Student: The target is a DUF2187 domain-containing protein from Enterococcus: MEQINIGQTYRCQPVGTKKHVEGTIEKLYLNTALIIVTACEEEDKEWVFECNHRMIVTFNNIHAAIHAA

The starting design is a 92-residue minibinder: SEQEKEELVDQVRFYRSVLENTEVSPEKAKVYVRAAKIAYGVVRAQGSKAYDGPAERFRKKIEAVEKIKDPKEKKKAALKAFDEHIADIKAQ

Computed backbone of the complex, before any changes:
Amino acid sequence: MEQINIGQTYRCQPVGTKKHVEGTIEKLYLNTALIIVTACEEEDKEWVFECNHRMIVTFNNIHAAIHAA
Amino acid sequence: SEQEKEELVDQVRFYRSVLENTEVSPEKAKVYVRAAKIAYGVVRAQGSKAYDGPAERFRKKIEAVEKIKDPKEKKKAALKAFDEHIADIKAQ
């Protein structure tokens, strides 16, 4: 399995969002990660803002790494 | 395990902090309930069967909080529900 790296940005779906977001890993738990959201769909923006751009995501909902161009 | 319990508590506390830092207003009242429901989902998704009881008790408290119309009382009740949930998890 691909290793999830602190500081790397991923396409993922945190618990509670309606769509996928881009998030940078800040902390790893056993089965989840705390992310800082760097991009999200409009319908999730209010909730992301209320969470101060920090969200919990399960490992199985962390997908492709995002590499800045 | 004790690590599982500690992580569940830490993650529930994360959502408690989201609620706590959300201002008292009619427009933000939906955040109080949403934070609680997502915290419930985290415990249900990650917790072993030992946490089904605490999760169900928390869900019932969330339903009661949803019925409160005054944003200030709703936030207060939601925070109390979170604190009771954390204690319930720790007691497992």

Where does it sit?

Tutor: Two binder helices cover a site that includes the target's strand residues Lys27, Thr32 and Ile56, loop residues Val15, Gly16 and Tyr29 to Asn31, and helical Trp47, Glu50 and Cys51. All structures and binding effects here are computed predictions, not laboratory measurements.

Student: What about replacing the binder's glutamine 11 with tryptophan and valine 18 with leucine?

Tutor: On the first helix, Gln11 touches target Tyr29 and hydrogen-bonds to Thr32, while Val18 meets target Cys51. The variant is predicted to bind more weakly. It cannot be placed reliably, so the cause is unclear.

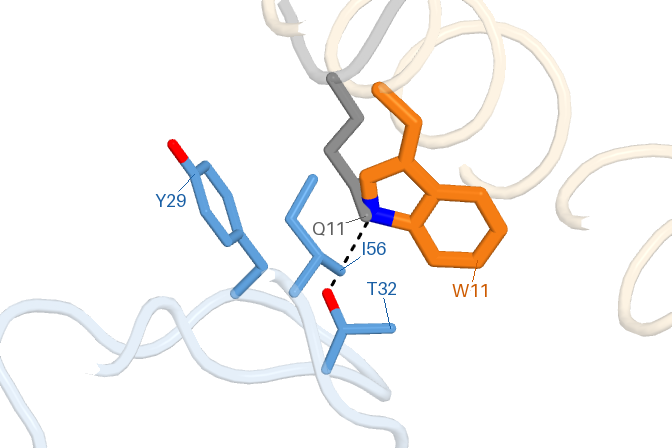
Glutamine 11 to tryptophan, with the old side chain gray, the new orange, and target Tyr29, Thr32 and Ile56 blue. Each close-up shows one of several predicted models, with close polar atoms joined by dashes; the text follows the consensus of the predictions, so the two can differ.

Student: And glutamate 7 to valine?

Tutor: Glu7 lies against target Tyr29 and Leu30, hydrogen-bonding to the latter's backbone. Valine ranks lower. It keeps only Tyr29, and binder Asp10 loses its salt bridge to target Lys27, so lost polar contacts probably matter.

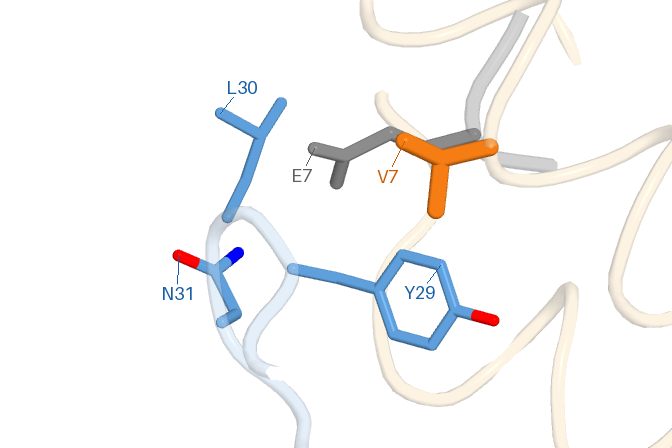
Glutamate 7 to valine, beside target Tyr29, Leu30 and Asn31.

Student: Glutamine 11 to asparagine?

Tutor: This shortens the amide touching target Tyr29 and Thr32. It is predicted to improve binding greatly and becomes the incumbent, the design later variants build on. Asn11 keeps the Thr32 bond and meets target Ile56, while binder Glu7 gains hydrogen bonds to the backbone of target Asn31 and Thr32. The helix may settle more snugly, although the Lys27 bridge goes.

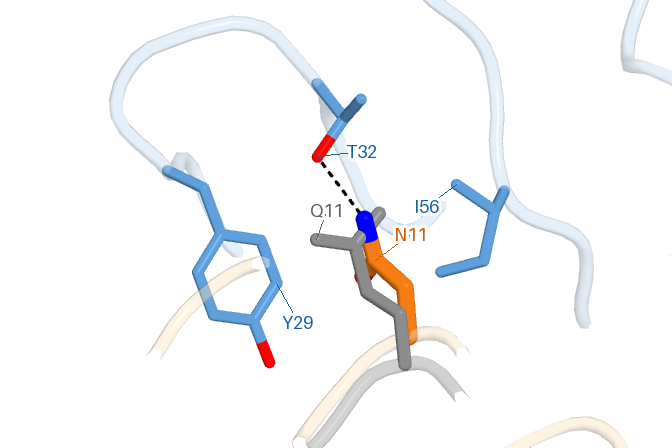
Glutamine 11 to asparagine, near target Tyr29, Thr32 and Ile56.

Student: Phenylalanine 14 to leucine, with isoleucine 38 to leucine?

Tutor: Phe14 covers target Leu34, Arg54, Met55 and Ile56; Ile38, on the second helix, covers target Val15, Gly16 and Trp47. The pair ranks far lower. Leu38 retains its partners, Leu14 keeps only Ile56, and binder Tyr15 loses its bond to that residue's backbone. Neither replacement can be blamed alone.

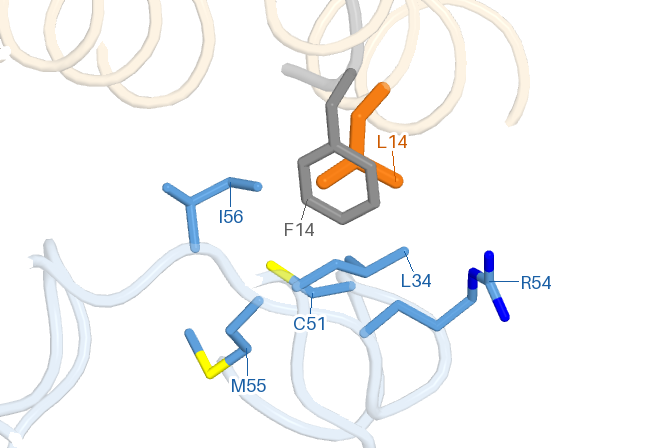
Phenylalanine 14 to leucine, facing target Leu34, Arg54, Met55 and Ile56.

Student: Phenylalanine 14 to tryptophan, with arginine 34 to leucine?

Tutor: Phe14 covers that same patch, and Arg34 rests on target Trp47 while hydrogen-bonding to Gly16's backbone. Predicted binding weakens sharply, with no dependable placement. Added bulk and a lost hydrogen-bond donor could both contribute.

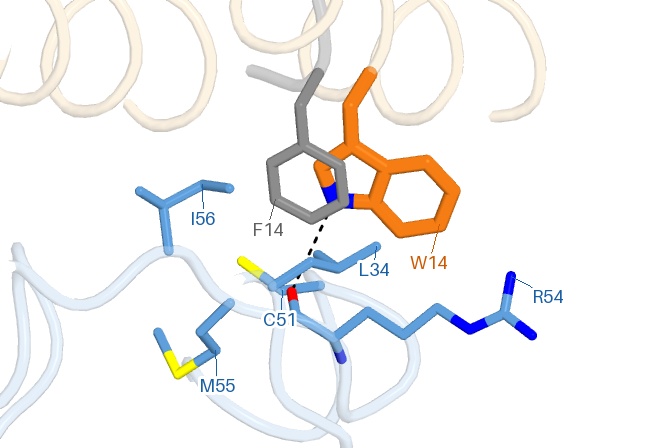
Phenylalanine 14 to tryptophan, facing target Leu34, Arg54, Met55 and Ile56.

Student: Glutamate 7 to leucine, plus aspartate 10 to histidine?

Tutor: Glu7 bonds to the target backbone from Leu30 to Thr32, and Asp10 to target Tyr29. This comes out far behind in the prediction. Its position is uncertain, but leucine cannot supply glutamate's hydrogen bonds, a plausible cost.

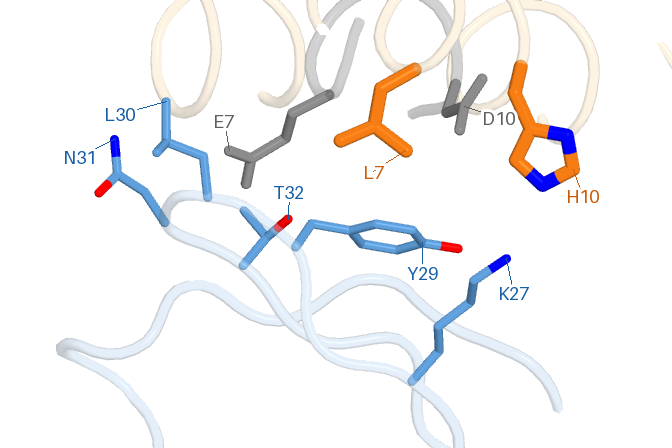
Glutamate 7 to leucine and aspartate 10 to histidine, near target Lys27 and Tyr29 to Thr32.

Student: What does arginine 34 to lysine do?

Tutor: Arg34 contacts target Gly16 and Trp47. Lysine ranks about level, so the incumbent stays. It keeps only Trp47, suggesting the Gly16 bond is dispensable.

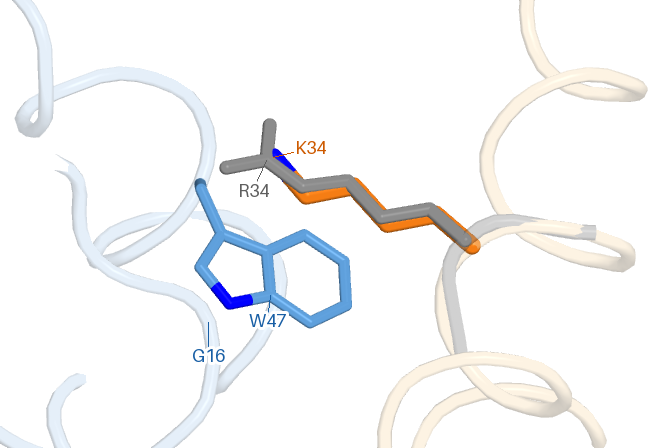
Arginine 34 to lysine, beside target Gly16 and Trp47.

Student: Phenylalanine 14 to valine?

Tutor: The ring spans target Leu34 and Arg54 to Ile56. Valine is predicted to bind more tightly and is carried forward. It touches only Ile56; binder Asp10 regains its bridge to target Lys27, while binder Lys30 loses one to target Glu46. A compact side chain may seat the helix better.

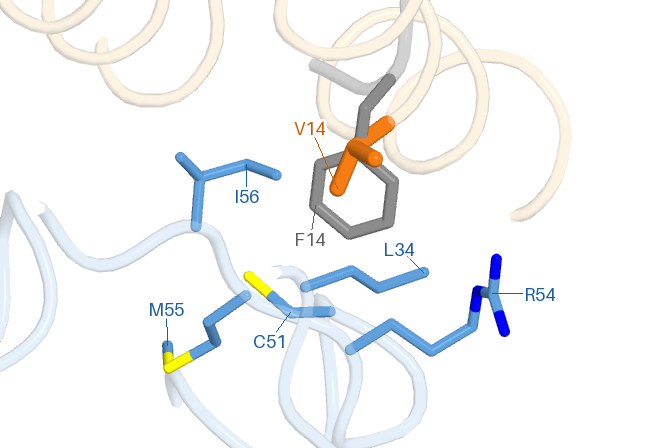
Phenylalanine 14 to valine, facing target Leu34, Arg54, Met55 and Ile56.

Student: Asparagine 11 to aspartate?

Tutor: Asn11 bonds to target Thr32 and touches Ile56. Aspartate is predicted to impair binding severely. Both contacts persist, so they do not explain it; perhaps a charge on so short a side chain is costly to bury.

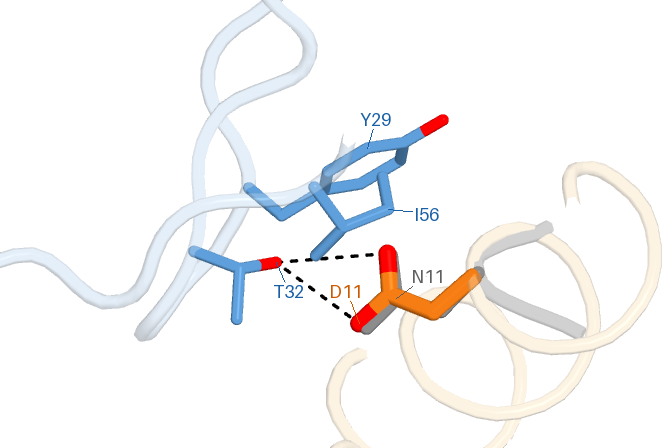
Asparagine 11 to aspartate, near target Tyr29, Thr32 and Ile56.

Student: Serine 1 to aspartate?

Tutor: Ser1, at the binder's tip, only grazes target Leu30. The variant ranks lower. Aspartate has no lasting partner, and the contacts offer little explanation.

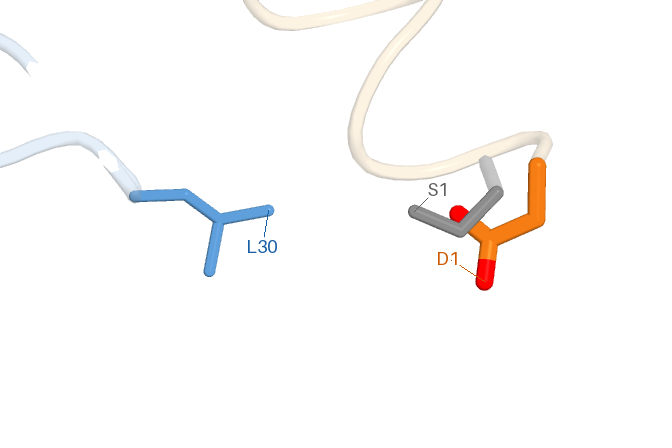
Serine 1 to aspartate, with target Leu30.

Student: Aspartate 10 to leucine?

Tutor: Asp10 pairs with target Lys27 and hydrogen-bonds to Tyr29. Leucine is predicted to weaken binding greatly. It still leans on Tyr29 but makes neither polar interaction, which likely explains the drop.

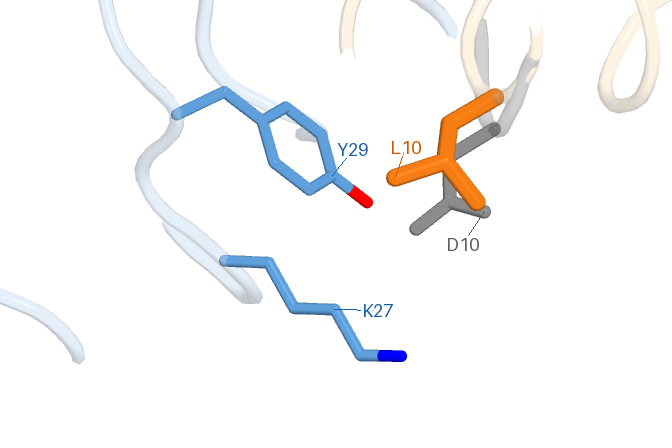
Aspartate 10 to leucine, beside target Lys27 and Tyr29.

Student: How about isoleucine 38 to threonine with serine 48 to isoleucine?

Tutor: Ile38 covers target Val15, Gly16 and Trp47, while Ser48, in a binder loop, has no regular partner. The pair comes out ahead in the prediction, and both join the incumbent. Thr38 keeps only Val15, and Ile48 brushes target Asn31. These contacts neither explain the gain nor show which replacement earns it.

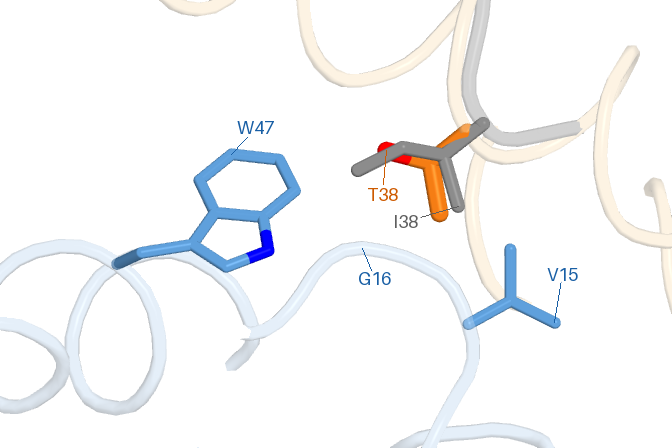
Isoleucine 38 to threonine, near target Val15, Gly16 and Trp47.

Student: Glycine 41 to methionine?

Tutor: Gly41 hardly reaches target Val15. Predicted binding is essentially unchanged, and glycine stays. Methionine rests against Val15, apparently to little benefit.

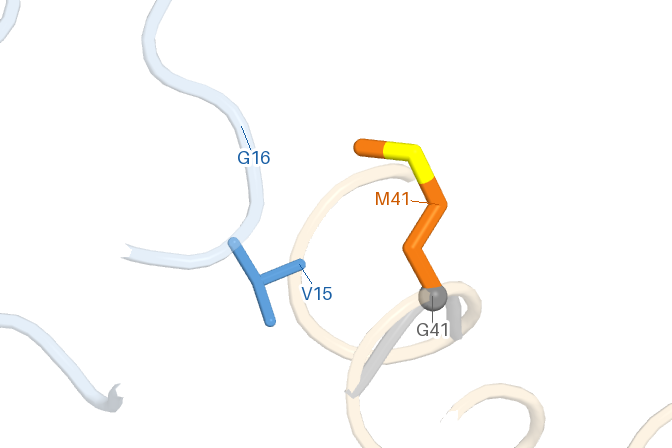
Glycine 41 to methionine, beside target Val15 and Gly16.

Student: Valine 18 to histidine?

Tutor: Val18 sits on target Cys51. Histidine ranks about the same and is not kept. It touches target Cys51 and Arg54 and bonds to both backbones, perhaps only repaying the cost of shedding water.

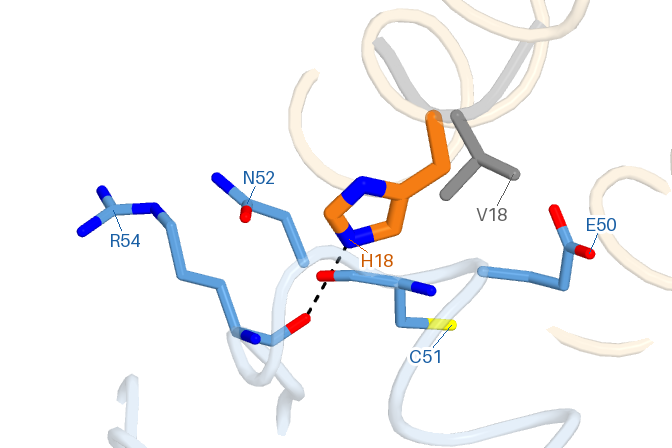
Valine 18 to histidine, near target Glu50, Cys51, Asn52 and Arg54.

Student: Valine 31 to tyrosine, with alanine 35 to arginine?

Tutor: Val31 meets target Glu50, and Ala35 skims target Trp47. This variant ranks much lower. Tyr31 bonds to target Glu46 and Arg35 to target Glu50's backbone, but binder Asp10 loses its bond to target Tyr29. The bulkier pair may pull the binder out of alignment.

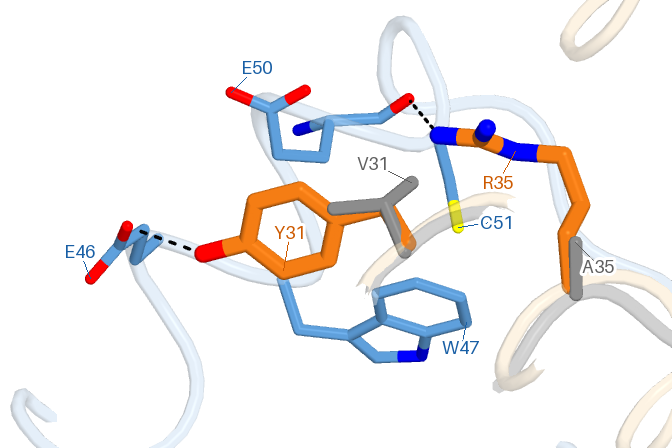
Valine 31 to tyrosine and alanine 35 to arginine, facing target Glu46, Trp47 and Glu50.

Student: Lysine 28 to glycine?

Tutor: Lys28 forms a salt bridge with target Glu50. The prediction hardly moves, and lysine stays. Glycine loses the bridge, which therefore seems to contribute little.

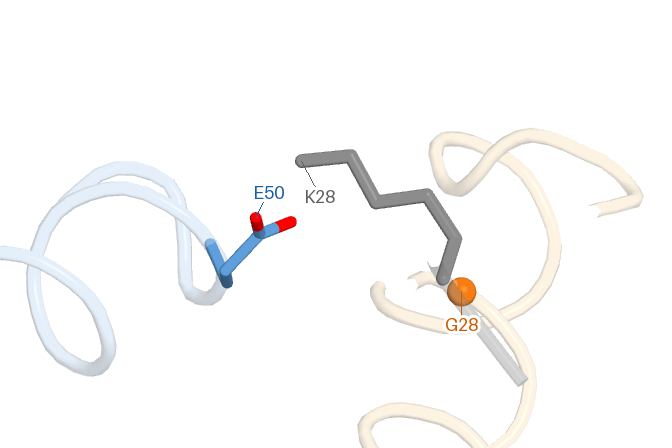
Lysine 28 to glycine, with target Glu50.

Student: Valine 31 to phenylalanine, plus glutamine 46 to asparagine?

Tutor: Val31 touches target Glu50, and Gln46 target Asn31 and Thr32. The pair roughly ties with the incumbent, which remains. Phe31 adds target Glu46 and Trp47, but Asn46 barely reaches its partners and binder Glu7 loses some backbone bonds. Gains and losses may cancel.

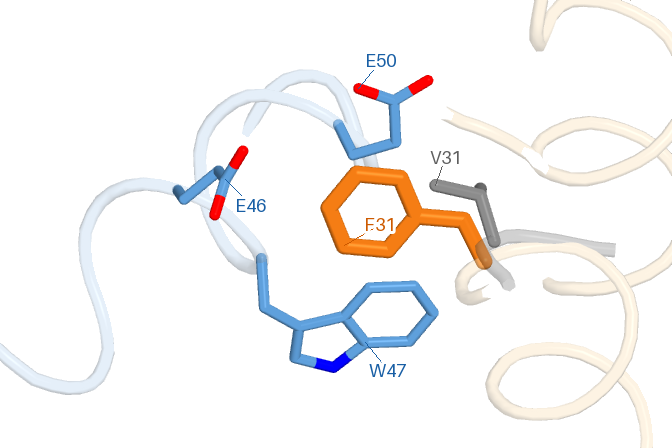
Valine 31 to phenylalanine, facing target Glu46, Trp47 and Glu50.

Student: Tyrosine 15 to tryptophan, with threonine 38 to methionine?

Tutor: Tyr15 lies against target Cys51 and Ile56, bonding to Ile56's backbone; Thr38 touches target Val15. The variant is predicted to bind far more weakly. Met38 adds target Gly16 and Trp47, while Trp15 trades Ile56 for target Met55. Losing tyrosine's hydroxyl may matter, though its effect is not isolated.

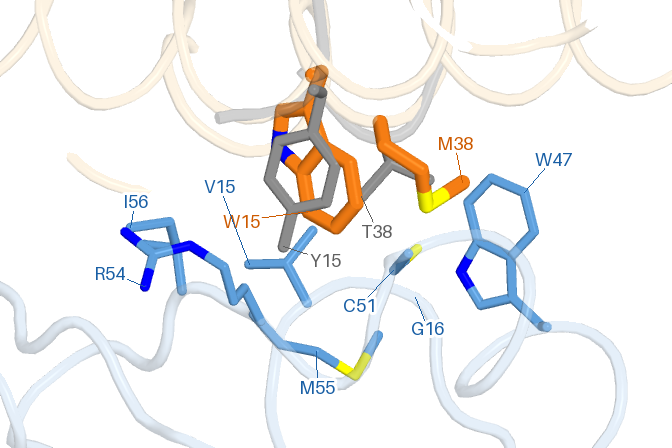
Tyrosine 15 to tryptophan and threonine 38 to methionine, near target Val15, Trp47, Cys51, Met55 and Ile56.

Student: Asparagine 11 to glutamate, with glutamine 46 to asparagine?

Tutor: Asn11 contacts target Thr32 and Ile56, and Gln46 target Asn31 and Thr32. The ranking is about even, so neither is adopted. Glu11 keeps its partners and adds target Tyr29, while Asn46 hydrogen-bonds to target Asn31. Glutamate's reach may accommodate the charge better than aspartate's, or Asn46 may compensate.

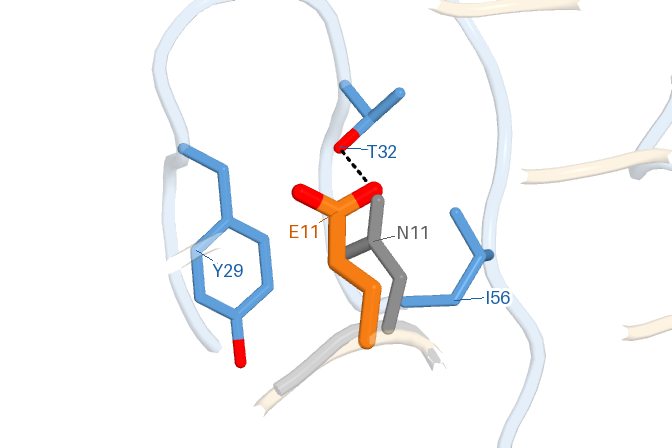
Asparagine 11 to glutamate, near target Tyr29, Thr32 and Ile56.

Student: Which design is best overall?

Tutor: The incumbent, carrying Asn11, Val14, Thr38 and Ile48, ranks far above the start and has a confidently predicted interface: SEQEKEELVDNVRVYRSVLENTEVSPEKAKVYVRAAKTAYGVVRAQGIKAYDGPAERFRKKIEAVEKIKDPKEKKKAALKAFDEHIADIKAQ

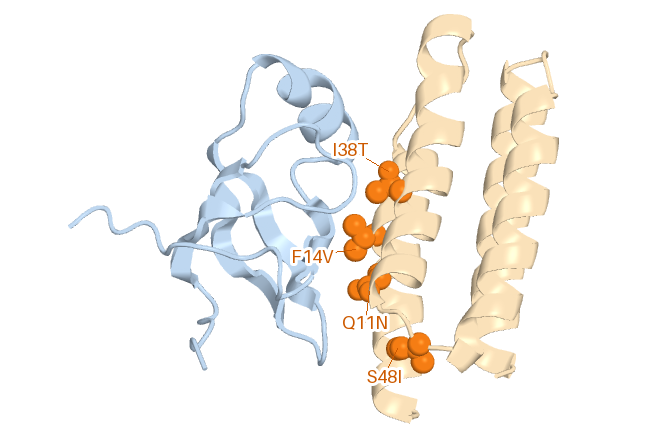
The final complex, with the target pale blue, the binder pale orange and side chains that differ from the start as orange spheres.

Student: So what does this target want?

Tutor: The predictions favor polar anchors on the binder's first helix: glutamate at 7 for the target backbone from Leu30 to Thr32, aspartate at 10 for target Lys27 and Tyr29, and a short, neutral amide at 11 for target Thr32. Beside them, compact valine at 14 and probably tyrosine at 15 suit target Ile56.

The second helix seems more tolerant at 28, 34 and 41, and threonine at 38 is favored together with isoleucine in the loop at 48. The predictions discourage hydrophobic replacements at 7 or 10, aspartate at 1 or 11, and combined bulk at 31 and 35. Extra contacts alone do not reliably improve predicted binding, especially when they disturb the first helix's hydrogen bonds.